# Side-chain edits in a minibinder against an MmcQ/YjbR family protein

The target is an MmcQ/YjbR family DNA-binding protein from the Bacteroidota/Chlorobiota group.

Target sequence: MDIEEFKEFCSSFEGVTEEFPNDDNTIVYKVMGEVFALTDVDKFETINLKCDPVKAATLRDLYPEVKPGNYKDKRHWNNVDPHGYLSDVLIKEWIKDSYDLVVESLPRKDQRKVEKMIEKRKKKEKKEKEKQKNSEEE

Starting binder: SEEDEGLTGEQLRKKAKIKTIKKIFFPIVFQLRATGIALAAQVEKNAKAGNKKMAAALAQAAQNNSETEIAVVNTRPALIKEVAA

Co-folded model of the target and the binder:
Amino acid sequence: MDIEEFKEFCSSFEGVTEEFPNDDNTIVYKVMGEVFALTDVDKFETINLKCDPVKAATLRDLYPEVKPGNYKDKRHWNNVDPHGYLSDVLIKEWIKDSYDLVVESLPRKDQRKVEKMIEKRKKKEKKEKEKQKNSEEE
Amino acid sequence: SEEDEGLTGEQLRKKAKIKTIKKIFFPIVFQLRATGIALAAQVEKNAKAGNKKMAAALAQAAQNNSETEIAVVNTRPALIKEVAA
Repeated sequence: MDIEEFKEFCSSFEGVTEEFPNDDNTIVYKVMGEVFALTDVDKFETINLKCDPVKAATLRDLYPEVKPGNYKDKRHWNNVDPHGYLSDVLIKEWIKDSYDLVVESLPRKDQRKVEKMIEKRKKKEKKEKEKQKNSEEE
Repeated sequence: SEEDEGLTGEQLRKKAKIKTIKKIFFPIVFQLRATGIALAAQVEKNAKAGNKKMAAALAQAAQNNSETEIAVVNTRPALIKEVAA
């Protein structure tokens, strides 16, 4: 996975903001003000992702590309090497898991805001698909 | 082993179950990973050769393999949590 694919995928979720919190090359992706992914955009040697502690230990045991994280705490954060032999499908799954974990940890009010954004997008996508289907039936 | 001294019979059975789970899943995941690497190499080879139909079929197989790998990997922590409960 390259840096442009990483940035695009992180930005594809609802309620996501992209920030540079320090005057350095660290890019941070947040949902409702809480970080779910971060990396150094120039080096792009590791991706920091939140993970369930039991799954995090599993991933570190199974994959040499997965090491204990250095963001906040090692129990809940992994460093993932995006340039190894990991498929993009696996890395995207873990980015999504991190986003979902962070959303789950939000106050219930903020969780509902994210849910409404997701529902609104799905409804819009359904309408666009129906319009496209009708145009193609000619 | 000395680390097992002082554990109850139930604690020893749970520890043995978790060890067995780890032992079973490692070679399965290793094989799925090796298959995925081989499929990715074949996708690239066929794409460079202009074999678009074969490259697309291999890409679908690589996607299916990765989805299987995810499912197998996620089963391990779920089983460990169940045993520990």

All structures and binding effects described here are computed predictions, and none of the binders has been made or tested.

## The middle and C-terminal end of helix 2

The first candidate has arginine in place of the binder's Glu69, a helix 2 residue that hydrogen-bonds to target Tyr63 and lies against target Leu90. The prediction is a large loss for binding. The binder can no longer be placed reliably on the target, which suggests that a long cation cannot stand in for the hydrogen-bonding carboxylate. The starting binder remains the parent sequence, the best design so far and the basis for the next edit.

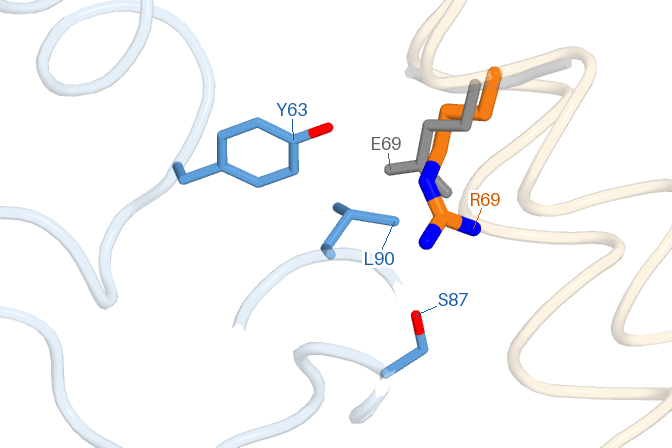
Arginine (orange) in place of Glu69 (gray), overlaid on the parent's pose, with target Tyr63, Ser87 and Leu90 (blue). Dashes in these pictures mark polar contacts in a single prediction; the discussion ignores those that don't recur across predictions.

Histidine in place of Glu69 alters the same contact with target Tyr63 and Leu90. This candidate is expected to show far weaker binding than the parent sequence and is dropped. Its position on the target is also uncertain, perhaps because the ring cannot reproduce glutamate's hydrogen-bond geometry.

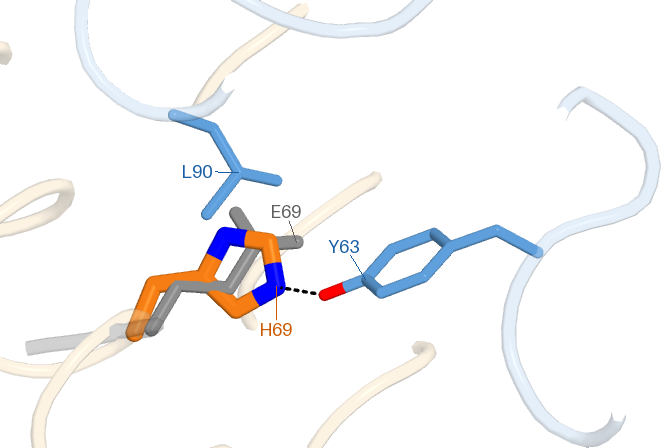
Histidine in place of Glu69, with target Tyr63 and Leu90.

Lysine in place of Ala84 is examined next, at the end of helix 2, where alanine has no lasting contact with the target. Predicted binding is enhanced, and the edit enters the parent sequence. Lysine finds no steady partner either, so the contacts do not explain the gain.

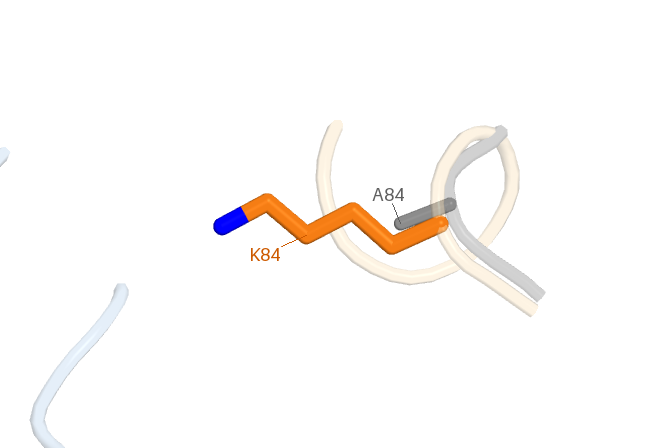
Lysine in place of Ala84, with no target residue close enough to draw.

Leucine in place of Arg76 removes a helix 2 side chain that rests on target Thr58 and Asp61 and forms a salt bridge with the latter. In this model, the edit appears to leave the binder better at binding, and it is carried forward. Leu76 keeps only the Thr58 contact. On helix 1, binder Lys22 gains a salt bridge to target Asp61, Phe26 also reaches that aspartate, and Phe30 meets target Leu62. Binder Val29 and Pro77 lose touch with target Tyr63 and Thr58, respectively. The smaller side chain may let helix 1 settle closer to the target.

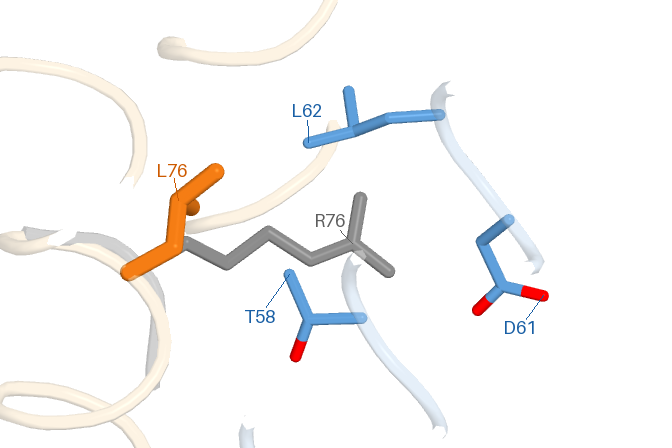
Leucine in place of Arg76, with target Thr58, Asp61 and Leu62.

Leucine in place of Val73 enlarges a helix 2 residue that touches target Leu62 and Tyr63. By the model's reckoning, this candidate binds about as well as the parent sequence, which stands. Leucine keeps Tyr63 and trades Leu62 for target Leu59, plausibly an even exchange of hydrophobic contact.

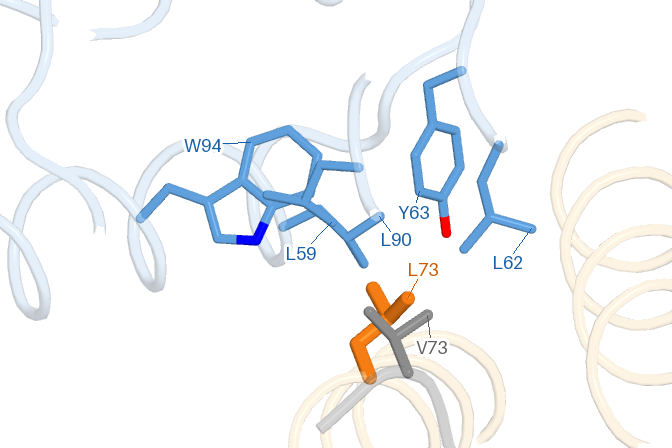
Leucine in place of Val73, with target Leu59, Leu62, Tyr63, Leu90 and Trp94.

## Helix 1 opposite target Asp61 and Leu62

Glutamine in place of Lys22 removes the charge that pairs with target Asp61. The computed effect on binding is roughly neutral, and the edit is not kept. Glutamine only grazes the aspartate. The salt bridge probably contributes little, as is common for ion pairs that compete with water.

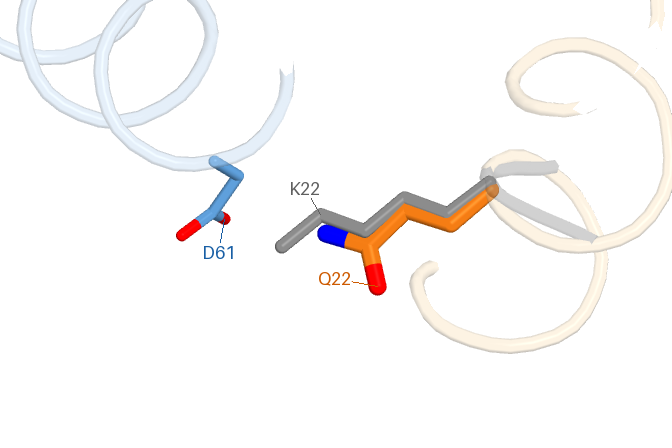
Glutamine in place of Lys22, with target Asp61.

Serine in place of Phe30 takes away the ring lying against target Leu62. As modelled, this makes little difference to binding, and the parent sequence is retained. Serine has no steady target contact, but binder Leu76 now reaches Leu62, which may compensate.

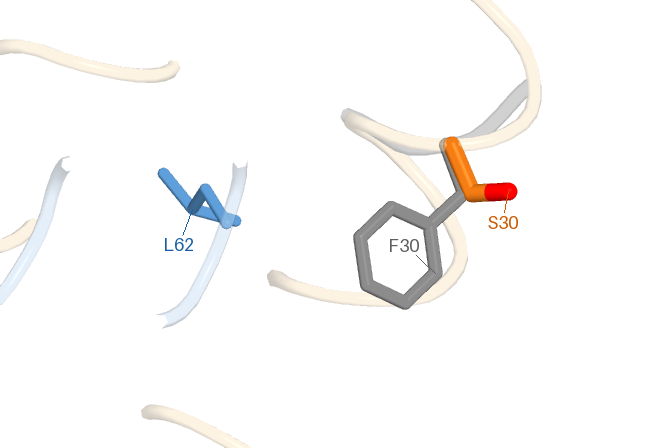
Serine in place of Phe30, with target Leu62.

Glutamine in place of Phe30 sets a longer polar side chain where the ring meets target Leu62. This candidate is expected to bind on par with the parent sequence and is set aside. Glutamine hydrogen-bonds to the backbone of Leu62. Together with the serine result, this suggests that the ring is dispensable.

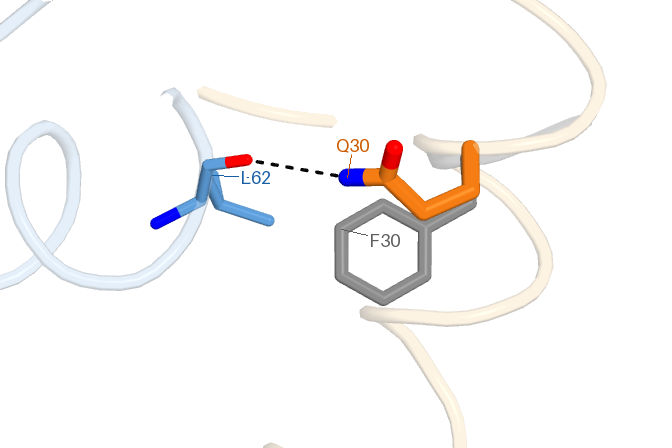
Glutamine in place of Phe30, with target Leu62.

## Helix 2 opposite target Val54, Lys55 and Thr58

Valine in place of Pro77 changes a residue that contacts target Val54 and Lys55. Modelled binding is enhanced, and the edit joins the parent sequence. Valine sits against target Lys55 and Thr58, giving up Val54, while binder Val73 loses contact with target Tyr63. The gain may come from this repacking or from a more regular helix, since valine supplies the backbone amide hydrogen that proline lacks.

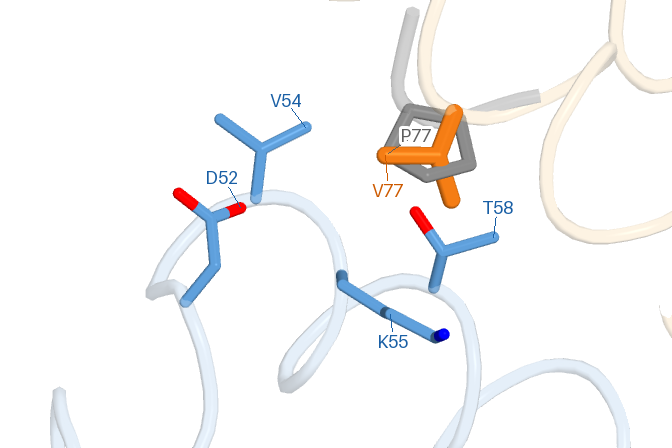
Valine in place of Pro77, with target Asp52, Val54, Lys55 and Thr58.

Tyrosine in place of Leu76 brings an aromatic ring to the contact with target Thr58. In this model, the binder appears no better or worse at binding, and leucine stays. Tyrosine touches the same threonine, so its extra bulk seems to be tolerated without adding anything.

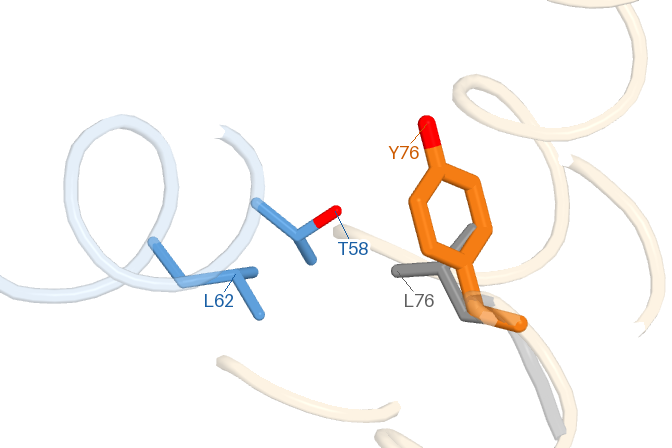
Tyrosine in place of Leu76, with target Thr58 and Leu62.

## Both helices around target Tyr63, and outlying positions

Methionine in place of Arg33 replaces a helix 1 residue that leans on target Tyr63 and forms a salt bridge with target Glu65. The model rates this candidate about as good a binder as the parent sequence, which is unchanged. Methionine preserves the Tyr63 contact without the ion pair, implying that the charge matters little here.

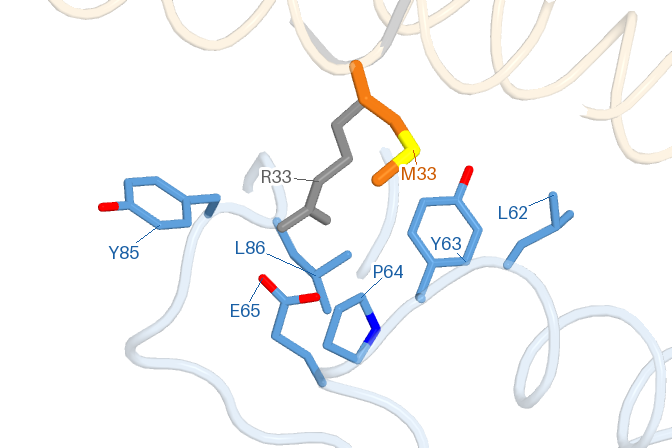
Methionine in place of Arg33, with target residues including Tyr63, Glu65 and Tyr85.

Tyrosine in place of Glu69 returns to the helix 2 residue that hydrogen-bonds to target Tyr63 and touches target Leu90. The predicted effect on binding is strongly negative, and the edit is discarded. The ring contacts both residues but makes no hydrogen bond to Tyr63, suggesting that packing alone cannot replace the carboxylate.

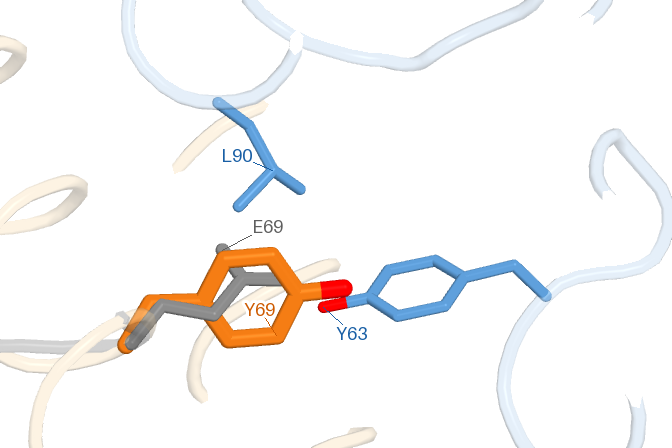
Tyrosine in place of Glu69, with target Tyr63 and Leu90.

Leucine in place of Val29 lengthens a helix 1 side chain in contact with target Leu62. The prediction amounts to a non-event for binding, and valine is retained. Leucine still meets Leu62, while binder Val73 loses its contact there, so the larger residue may simply redistribute the packing.

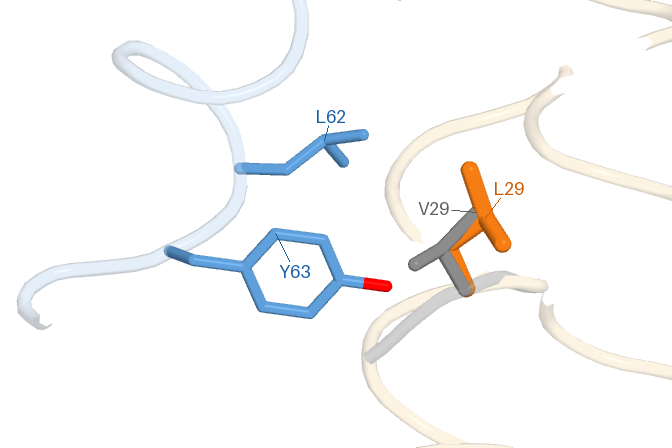
Leucine in place of Val29, with target Leu62 and Tyr63.

Glutamate in place of Ala47 adds a charge at a helix 1 position with no persistent target contact. This candidate is expected to match the parent sequence in binding and is not adopted. Glutamate does not engage the target either, which likely explains the result.

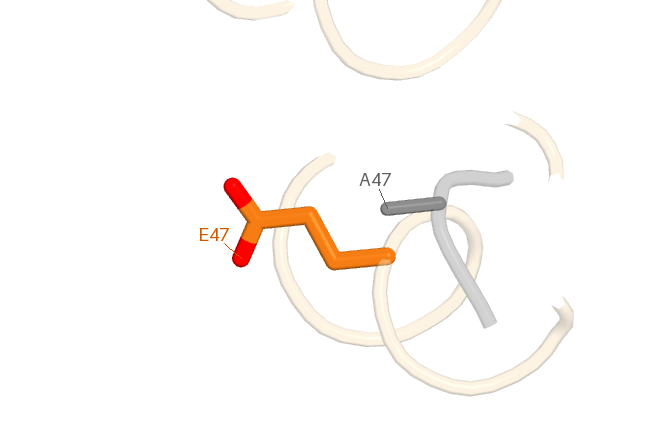
Glutamate in place of Ala47, with no target residue close enough to draw.

Lysine in place of Glu69 reverses the charge beside target Tyr63 and Leu90. Predicted binding is diminished, though less severely than with the other replacements here, and glutamate stays. Lysine only brushes the two residues, and binder Arg33 also loses its contact with Tyr63. All four replacements are consistent with a need for glutamate's hydrogen bond to that tyrosine.

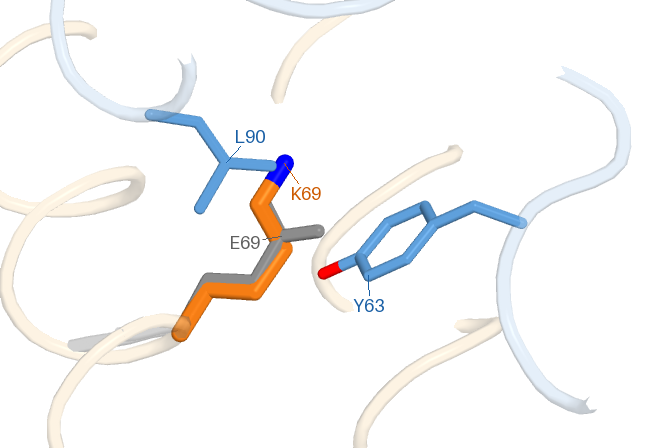
Lysine in place of Glu69, with target Tyr63 and Leu90.

Glutamate in place of Asn74 changes a helix 2 residue that hydrogen-bonds to target Lys55. The modelled effect on binding is about neutral, and the edit is not kept. The hydrogen bond disappears, and the new carboxylate lies near the like charges of target Glu93 and Asp97. These contacts do not explain why there is no penalty.

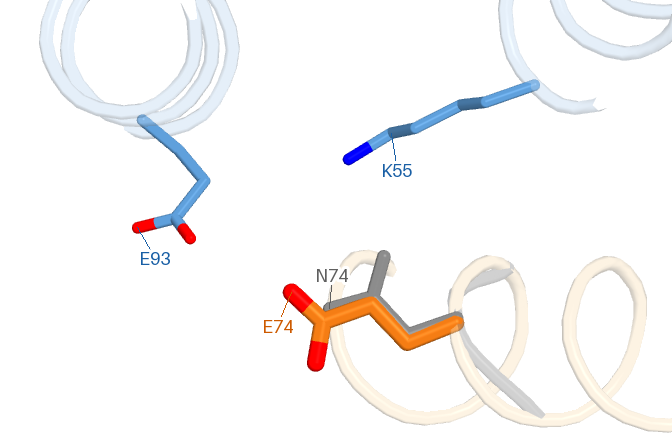
Glutamate in place of Asn74, with target Lys55 and Glu93.

## The interface as a whole

The best design of the series has leucine in place of Arg76, valine in place of Pro77 and lysine in place of Ala84. It is predicted to bind far better than the starting binder, and its interface is modelled with confidence.

Final binder: SEEDEGLTGEQLRKKAKIKTIKKIFFPIVFQLRATGIALAAQVEKNAKAGNKKMAAALAQAAQNNSETEIAVVNTLVALIKEVKA

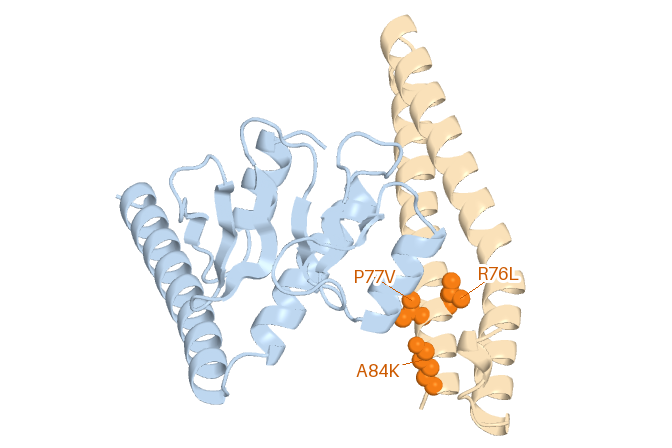
The final complex, with the target pale blue, the binder pale orange and the side chains that differ from the start as orange spheres.

The predictions favor two binder helices that cover the target's exposed Leu62, Tyr63 and neighboring nonpolar surface. The clearest preference is for glutamate at binder position 69, hydrogen-bonded to target Tyr63. Opposite target Thr58, they favor uncharged side chains with nonpolar bulk: leucine or tyrosine at 76 and valine at 77. Lysine is preferred to alanine at 84, for reasons the contacts leave open.

Binder positions 29 and 73 accept either valine or leucine, and positions 22, 30, 33, 47 and 74 tolerate the edits tried, taken singly. Binder Phe26, Ile37, Ile70 and Ile80 supply further packing, Ser66 hydrogen-bonds to target Ser87, and Lys81 pairs with target Asp52, although no candidate tests their importance.

The predictions argue against arginine at binder position 76, despite its salt bridge, against proline at 77, and above all against trading Glu69 for a basic or aromatic residue.